Scientist: The target is a DNA-binding domain protein of the excisionase family from Actinomycetes.
Target sequence: MTAPPLPVDPYRHEDHAVGSALTRPARLLLTVEEAADRLSVGRTTLYGLIGAGQITSVRIGRLRRLRLADIEAYAASLPTDIHEEG
Starting nanobody, numbered straight along its chain: DVQLVESGGGLVQPGGSLRLSCAYSGSDYGIDAYDWYRQAPGKERELVAGIERNYGPGADSTNYADSVKGRFTISRDSAKNTVYLQMNSLKPEDTAVYYCNAFDGWSEPGYEYWGQGTQVTVSS

Backbone model:
Amino acid sequence: MTAPPLPVDPYRHEDHAVGSALTRPARLLLTVEEAADRLSVGRTTLYGLIGAGQITSVRIGRLRRLRLADIEAYAASLPTDIHEEG
Amino acid sequence: DVQLVESGGGLVQPGGSLRLSCAYSGSDYGIDAYDWYRQAPGKERELVAGIERNYGPGADSTNYADSVKGRFTISRDSAKNTVYLQMNSLKPEDTAVYYCNAFDGWSEPGYEYWGQGTQVTVSS
């Protein structure tokens, strides 16, 4: 969304209602492709993670989907690089 | 792209057995299901057996048309990139062209691949 460049009134704040225009609710269920994009991995890597049981997939009929929560949990569970200097 | 090639069809007597093979080329990461269909002359194509990949631990799920339950078995050998249909106790009504189908569910809406078919003839 593009807003015009306006001078900001230093004594008044803009309406906080713009939050609805700034964000959409994230999809709860992702295609395998969308999940791979979220994790910045390729097709083979993501299907490998599913096959190793590291990420759970679900079905709606024949459609395979991944829960956003499971993708986020996987990312949060990854160990810090052993050579990382903090 | 996935390519599917069926083989193993032929002429067999009633009560006999055949094993159909569906070899797939390329990586099958993203293929969520393999199905066998058949079409007899003058009839509509019908689902015979299907296998849905688990990708995780545990066995893949299988399903069968009522007309073939107990006689046909679908299986997959990932090391050989092949899906099989073991057909036992064959009957003349099993005569048809058998087609392999694969469903790639990587993205929406998904994509279906079809083989060219292999003829099975059950006759005295």
Every structure here is modelled, and every verdict on binding is a prediction drawn from how good the modelled interface looks, not a measurement.

Scientist: The parent, meaning the best design so far, is the starting nanobody. The first mutant carries tyrosine 29 to histidine and aspartate 32 to serine in CDR1, plus glycine 105 to lysine and tryptophan 106 to glutamine in CDR3. In the parent, Tyr29 lies against the target's Thr44 and Tyr47, and its backbone hydrogen-bonds to Arg43. Asp32 forms a salt bridge with Arg64, Gly105 grazes Val32 and Tyr47, and Trp106 covers Val32, Glu33, Ala36, Arg43 and Tyr47. Is this mutant worth synthesizing if my goal is tighter binding?

Colleague: No, it is predicted to bind far worse, so the parent stays. The model can't place this mutant reliably, so there are no new contacts to read. A likely factor is the loss of a broad aromatic surface and a negative charge facing arginine, but the four mutations can't be separated.

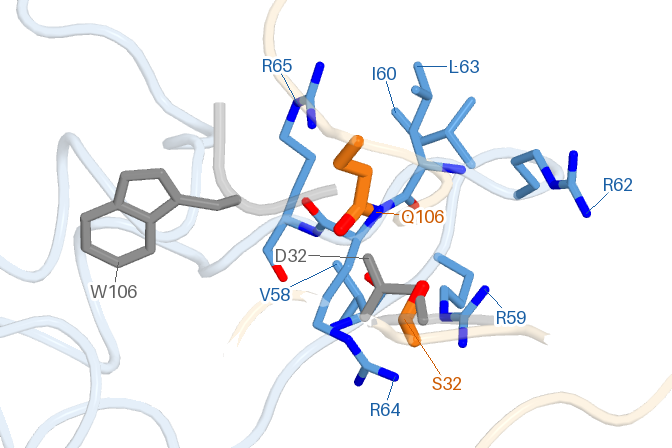
Tryptophan 106 to glutamine and aspartate 32 to serine, laid onto the earlier pose near the target's Arg59, Arg62 and Arg64; old side chains are gray, new ones orange and target residues blue. Only one of the repeated predictions is pictured each time, with dashes for its possible hydrogen bonds; some don't hold up in repeat predictions, and the text doesn't count them.

Scientist: Next come glycine 30 to valine in CDR1, tyrosine 55 to phenylalanine in CDR2, and phenylalanine 103 to tyrosine with serine 107 to alanine in CDR3. Gly30 skims the target's Arg43 and Tyr47, Tyr55 rests on Tyr47 and Arg64, Phe103 covers Arg62, and Ser107 sits against Glu33. After these mutations, does the binder hold the target more or less avidly?

Colleague: Far less avidly, by prediction, and the parent is unchanged. Again the model settles on no trustworthy pose. Two of the swaps only add or remove a hydroxyl, so valine's extra bulk at position 30 is one suspect, though nothing here isolates it.

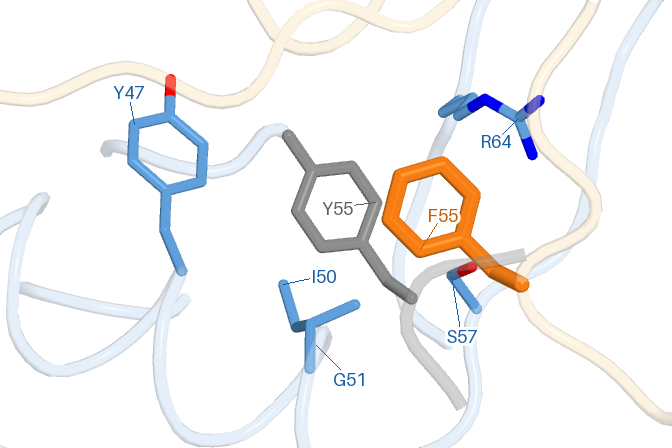
Tyrosine 55 to phenylalanine, with the target's Tyr47, Ile50, Gly51 and Arg64.

Scientist: The third mutant has glutamate 52 to leucine in CDR2, with proline 109 to lysine and glutamate 112 to aspartate in CDR3. Glu52 forms a salt bridge with the target's Arg59, Pro109 has no lasting contact, and Glu112 only brushes Arg62. Is binding diminished?

Colleague: No, it is predicted to improve, and all three mutations enter the parent. Leu52 now lies against Arg59 and Arg62, Asp112 forms a salt bridge with Arg62, and Lys109 still has no lasting contact. Elsewhere, Glu108 loses its salt bridge with Arg65. The new charge pairing at Arg62 may be what helps, but the three changes arrive together.

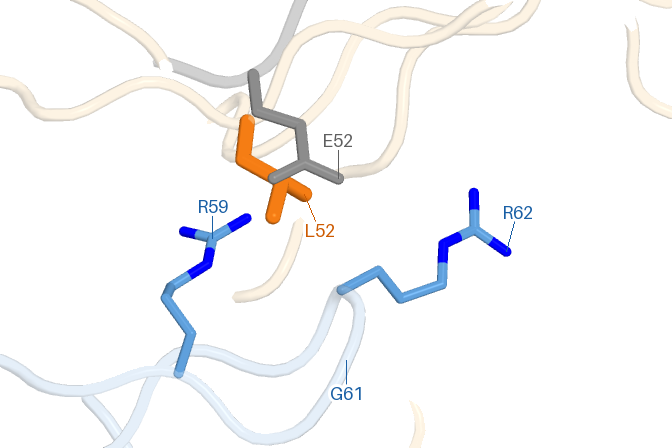
Glutamate 52 to leucine, with the target's Arg59, Gly61 and Arg62.

Scientist: On that parent, take isoleucine 31 to methionine in CDR1, leucine 52 to isoleucine and asparagine 54 to aspartate in CDR2, and asparagine 101 to glutamine in CDR3. Ile31 has no lasting contact, Leu52 covers Arg59 and Arg62, Asn54 grazes Ile50 and Arg64, and Asn101 hydrogen-bonds to Arg62. Would the binder hold on more firmly?

Colleague: No, less firmly, according to the prediction, so none of these is kept. Ile52 reaches only Arg59, while Asp54 and Gln101 have no lasting contact. The lost hydrogen bond to Arg62 probably contributes, along with the thinner cover over that arginine.

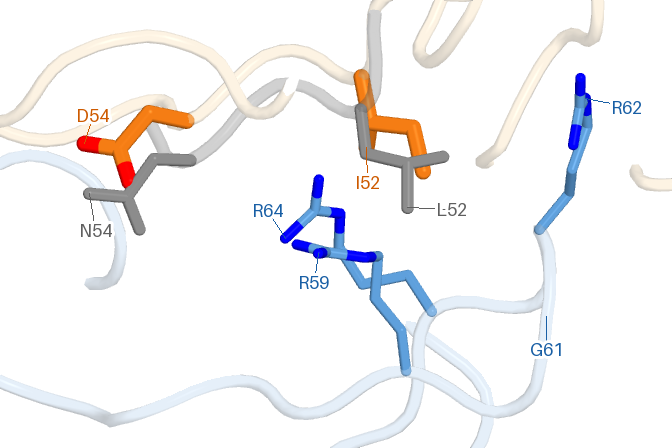
Leucine 52 to isoleucine and asparagine 54 to aspartate, with the target's Arg59, Arg62 and Arg64.

Scientist: Now a single mutation, tyrosine 29 to aspartate in CDR1. Tyr29 lies against Thr44, and its backbone hydrogen-bonds to Arg43. Does the change strengthen how the binder holds the target?

Colleague: Yes, it is predicted to strengthen binding, and Asp29 joins the parent. The backbone bond to Arg43 survives, and a hydrogen bond to Thr44 replaces the tyrosine's packing. A small acidic side chain plausibly suits a spot beside a polar threonine and a positive arginine.

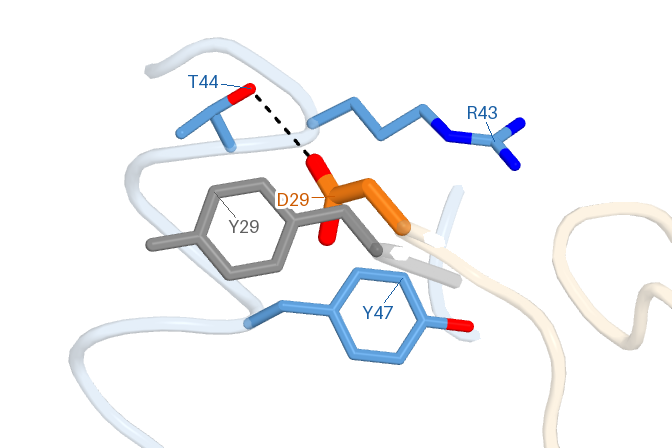
Tyrosine 29 to aspartate, with the target's Arg43, Thr44 and Tyr47.

Scientist: Then aspartate 32 to serine in CDR1, leucine 52 to lysine and tyrosine 55 to histidine in CDR2, and aspartate 112 to threonine in CDR3. Asp32 has its salt bridge with Arg64, Leu52 covers Arg59 and Arg62, Tyr55 rests on Tyr47 and Arg64, and Asp112 has its salt bridge with Arg62. Does this mutant retain, exceed or fall short of the parent's binding?

Colleague: It is predicted to fall far short, and the parent stands. No reliable pose emerges. The set strips two negative charges and adds a positive one opposite arginines, which probably hurts, though no single change can be blamed.

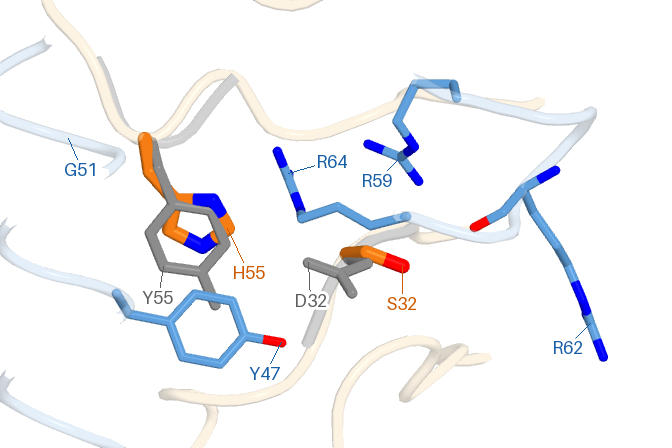
Tyrosine 55 to histidine and aspartate 32 to serine, laid onto the earlier pose near the target's Tyr47, Arg59, Arg62 and Arg64.

Scientist: Position 32 gets serine again, this time with aspartate 28 to isoleucine in CDR1, and glycine 105 to aspartate and glutamate 108 to aspartate in CDR3. Asp28 has no lasting contact, and Asp32 still bridges to Arg64. Gly105 grazes Val32 and Tyr47, while Glu108 sits on Thr31 with a backbone bond to Arg65. Is this one worth synthesizing for tighter binding?

Colleague: Likely yes; the prediction is better binding, and all four mutations are carried forward. Asp105 forms a salt bridge with Arg64 and a hydrogen bond to Tyr47. Ser32 hydrogen-bonds to the backbone of Arg62, Asp108 keeps the backbone bond to Arg65, and Asp29 gains a salt bridge with Arg43. Perhaps Asp105 makes up for the charge lost at position 32, though the group isn't dissected.

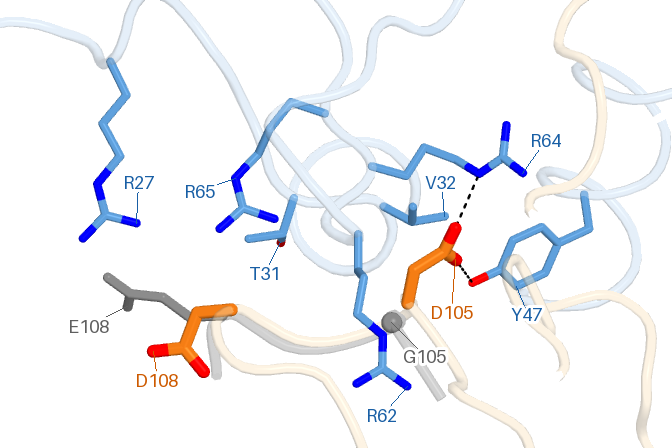
Glutamate 108 to aspartate and glycine 105 to aspartate, with the target's Thr31, Tyr47, Arg64 and Arg65.

Scientist: Another single mutation: aspartate 104 to asparagine in CDR3. Asp104 forms a salt bridge with Arg43. Does the binder then hold the target more or less avidly?

Colleague: Less avidly, it is predicted, so Asp104 remains in the parent. Asn104 merely grazes Arg43, and Asp29 loses its own salt bridge there. Asparagine is close in size but uncharged, so the missing charge is the likely cause.

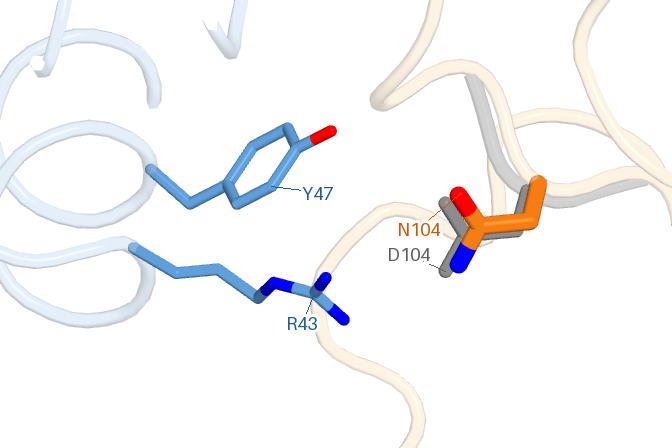
Aspartate 104 to asparagine, with the target's Arg43 and Tyr47.

Scientist: What about leucine 52 to glutamate in CDR2, alone? Leu52 now lies against Arg59 only. Is binding diminished?

Colleague: No, it is predicted to be enhanced, and the parent has glutamate at 52 again, as at the start. The contacts don't really explain this, since Glu52 only brushes Arg59. A negative charge near that arginine may still help.

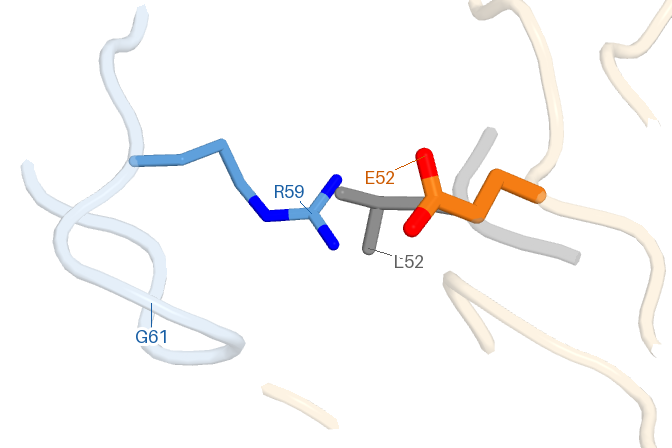
Leucine 52 to glutamate, with the target's Arg59 and Gly61.

Scientist: The next mutant combines tyrosine 55 to leucine in CDR2 with tryptophan 106 to arginine and aspartate 108 to tyrosine in CDR3. Tyr55 rests on Ile50, Gly51 and Arg64. Trp106 keeps its broad cover, with backbone bonds to Glu33 and Tyr47, and Asp108 has its backbone bond to Arg65. Would the binder hold on more firmly?

Colleague: No, far less firmly, if the prediction holds, and the parent stays. The modelled pose is too uncertain to interpret. Two aromatic surfaces disappear and a positive charge lands near Arg43, a plausible combined problem.

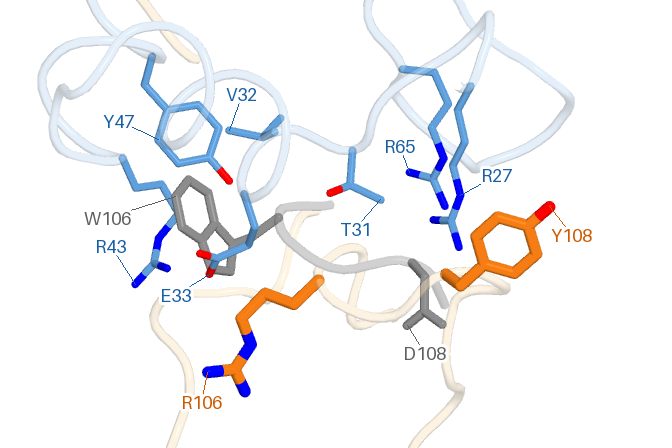
Tryptophan 106 to arginine and aspartate 108 to tyrosine, with the target's Val32, Glu33, Arg43 and Arg65.

Scientist: Position 104 again, alone: aspartate to arginine, replacing the residue that bridges to Arg43. Does that strengthen the hold?

Colleague: No, binding is predicted to get much weaker, and Asp104 is kept. Arg104 finds no lasting contact, the whole pose shifts, and Asp29 loses both Arg43 and Thr44. Like charges facing each other are the probable reason.

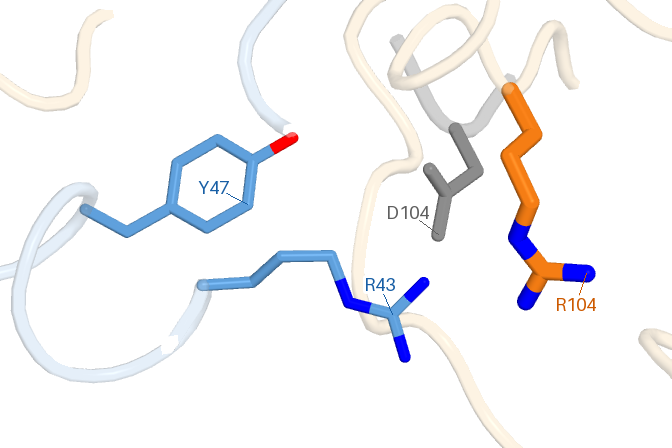
Aspartate 104 to arginine, with the target's Arg43 and Tyr47.

Scientist: Three CDR3 mutations follow: phenylalanine 103 to asparagine, aspartate 108 to alanine and aspartate 112 to tyrosine. Phe103 covers Arg62, Asp108 has its backbone bond to Arg65, and Asp112 bridges to Arg62. Does the mutant retain, exceed or fall short of the parent?

Colleague: It falls far short in the prediction, so the parent is unchanged. Asn103 and Tyr112 have no lasting contact, and Ala108 only skims Thr31 and Arg65. Asp35 and Glu52 pick up salt bridges with Arg62, but these apparently don't compensate for the aromatic and acidic partners lost.

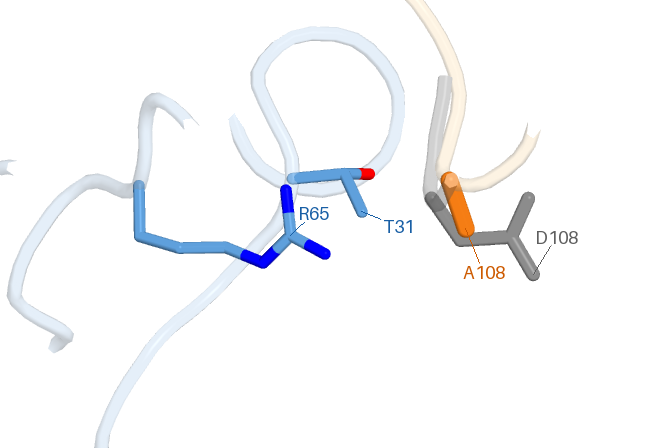
Aspartate 108 to alanine, with the target's Thr31 and Arg65.

Scientist: Now glycine 30 to asparagine in CDR1, tyrosine 55 to arginine in CDR2, and aspartate 105 to serine with serine 107 to alanine in CDR3. Gly30 grazes Arg43 and Tyr47, Tyr55 rests on Ile50, Gly51 and Arg64, Asp105 bridges to Arg64, and Ser107 skims Thr31, Glu33 and Arg65. Is it worth synthesizing for tighter binding?

Colleague: No, it is predicted to bind far worse, and nothing is carried over. The model offers no dependable pose. Removing an acid and adding an arginine near Arg64 should be unfavorable, though the other two changes may matter too.

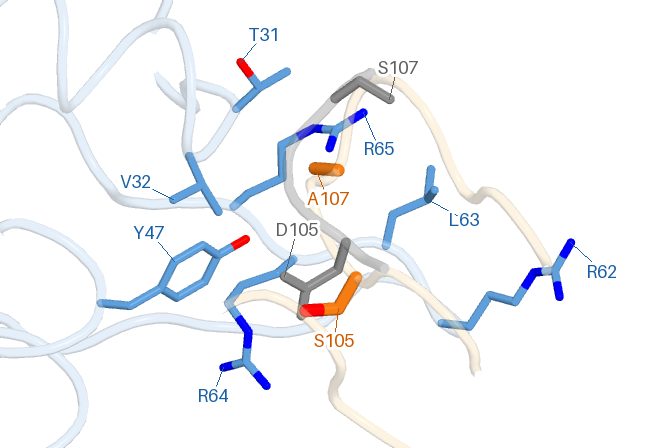
Aspartate 105 to serine and serine 107 to alanine, laid onto the earlier pose near the target's Thr31, Tyr47, Arg64 and Arg65.

Scientist: Then aspartate 29 to histidine and glycine 30 to aspartate in CDR1, with aspartate 108 to threonine in CDR3. Asp29 bridges to Arg43 and hydrogen-bonds to Thr44, Gly30 grazes Arg43 and Tyr47, and Asp108 has its backbone bond to Arg65. More or less avid?

Colleague: Far less avid, by prediction, and the parent holds. No pose is reliable enough to show new contacts. Losing the acid at 29 is a reasonable suspect, and the new acid at 30 evidently doesn't make up for it.

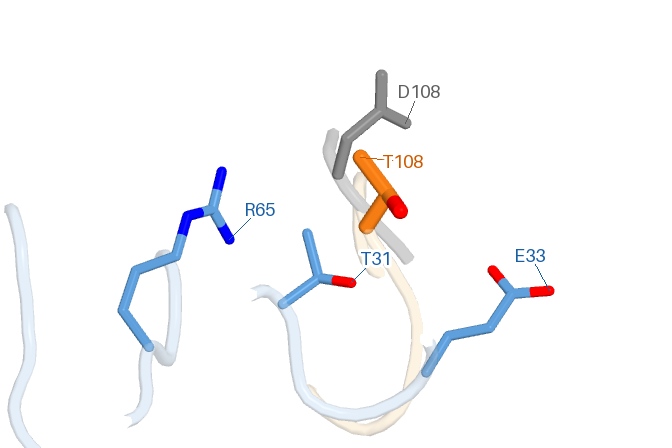
Aspartate 108 to threonine, laid onto the earlier pose near the target's Thr31, Glu33 and Arg65.

Scientist: Next, glycine 30 to phenylalanine in CDR1, with aspartate 105 to glycine, tryptophan 106 to phenylalanine and lysine 109 to proline in CDR3. The first three replace the residues at Tyr47, at Arg64 and across the Val32 to Tyr47 surface; Lys109 only skims Leu63. Is binding diminished?

Colleague: Yes, strongly, the prediction says, and the parent remains. The pose shifts: Phe30 lies on Tyr47, and Phe106 reaches Val32, Tyr47, Ile50, Ser57 and Arg64 but leaves Glu33, Ala36 and Arg43. Gly105 keeps only backbone bonds, to Arg64 and Arg65. Phenylalanine is smaller than tryptophan, and the acid at 105 is gone; either could contribute.

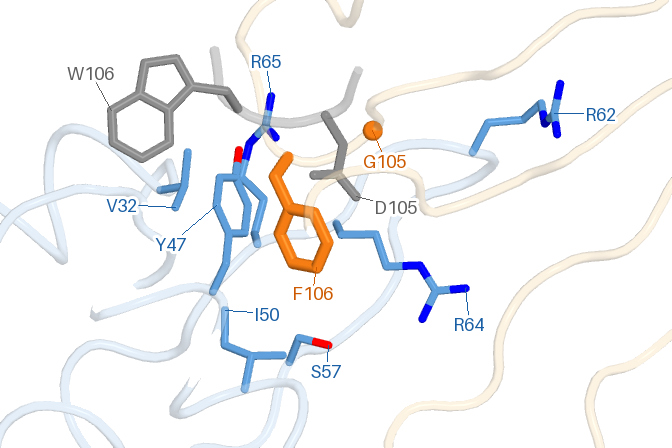
Tryptophan 106 to phenylalanine and aspartate 105 to glycine, with the target's Val32, Tyr47, Ile50 and Arg64.

Scientist: And tryptophan 106 to glycine alone, removing that whole side chain from Val32, Glu33, Ala36, Arg43 and Tyr47. Would the binder hold more firmly?

Colleague: No, less firmly, it is predicted, so Trp106 stays. Gly106 keeps backbone bonds to Val32, Glu33 and Tyr47, but the packing vanishes and Asp29 loses its salt bridge with Arg43. The missing aromatic bulk is the likely reason.

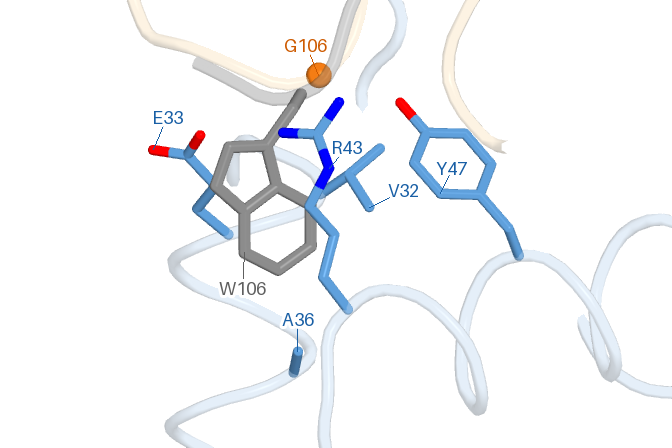
Tryptophan 106 to glycine, with the target's Val32, Glu33, Ala36, Arg43 and Tyr47.

Scientist: Which design stands at the end?

Colleague: The parent set by leucine 52 to glutamate, predicted to bind far better than the starting nanobody.
Final design: DVQLVESGGGLVQPGGSLRLSCAYSGSIDGISAYDWYRQAPGKERELVAGIERNYGPGADSTNYADSVKGRFTISRDSAKNTVYLQMNSLKPEDTAVYYCNAFDDWSDKGYDYWGQGTQVTVSS

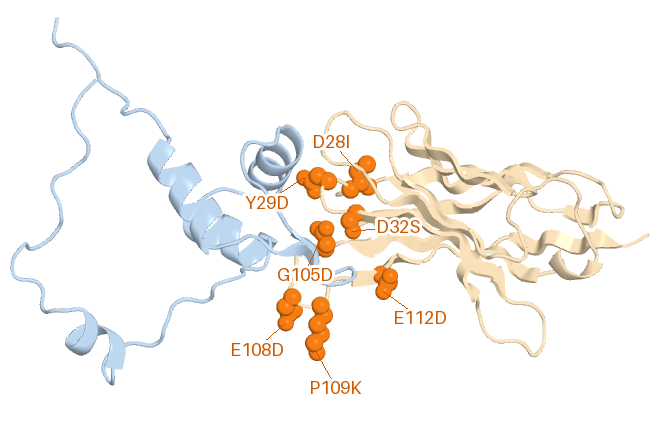
The whole final complex, with the target pale blue, the binder pale orange, and side chains that differ from the start shown as orange spheres.

Scientist: So what does this target want from a binder?

Colleague: The predictions favor acids facing its arginines, around a large aromatic anchor. The clearest evidence comes from single mutations. Position 106 wants tryptophan over Val32, Glu33, Ala36, Arg43 and Tyr47. Position 104 wants aspartate for Arg43, since losing the charge weakens predicted binding and reversing it does more harm. Position 29 favors aspartate over tyrosine, and position 52 favors glutamate over leucine, though the contacts explain that last preference poorly.

Other lessons rest on grouped changes, so hold them loosely. Aspartate looks suitable at 105 for Arg64 and at 112 for Arg62, and at 108, where the contact with Arg65 comes from the backbone. Tyr55 and Phe103 seem best left as aromatics, and Gly30 left alone, because every mutant that alters them is predicted to be far worse. Serine at 32 is unresolved: it appears in one better group and two far worse ones.

What to avoid is positive charge facing the arginines, most clearly at 104, and trimming the tryptophan. Lys109 is tolerated within a better group, but it sits at the edge and only skims Leu63.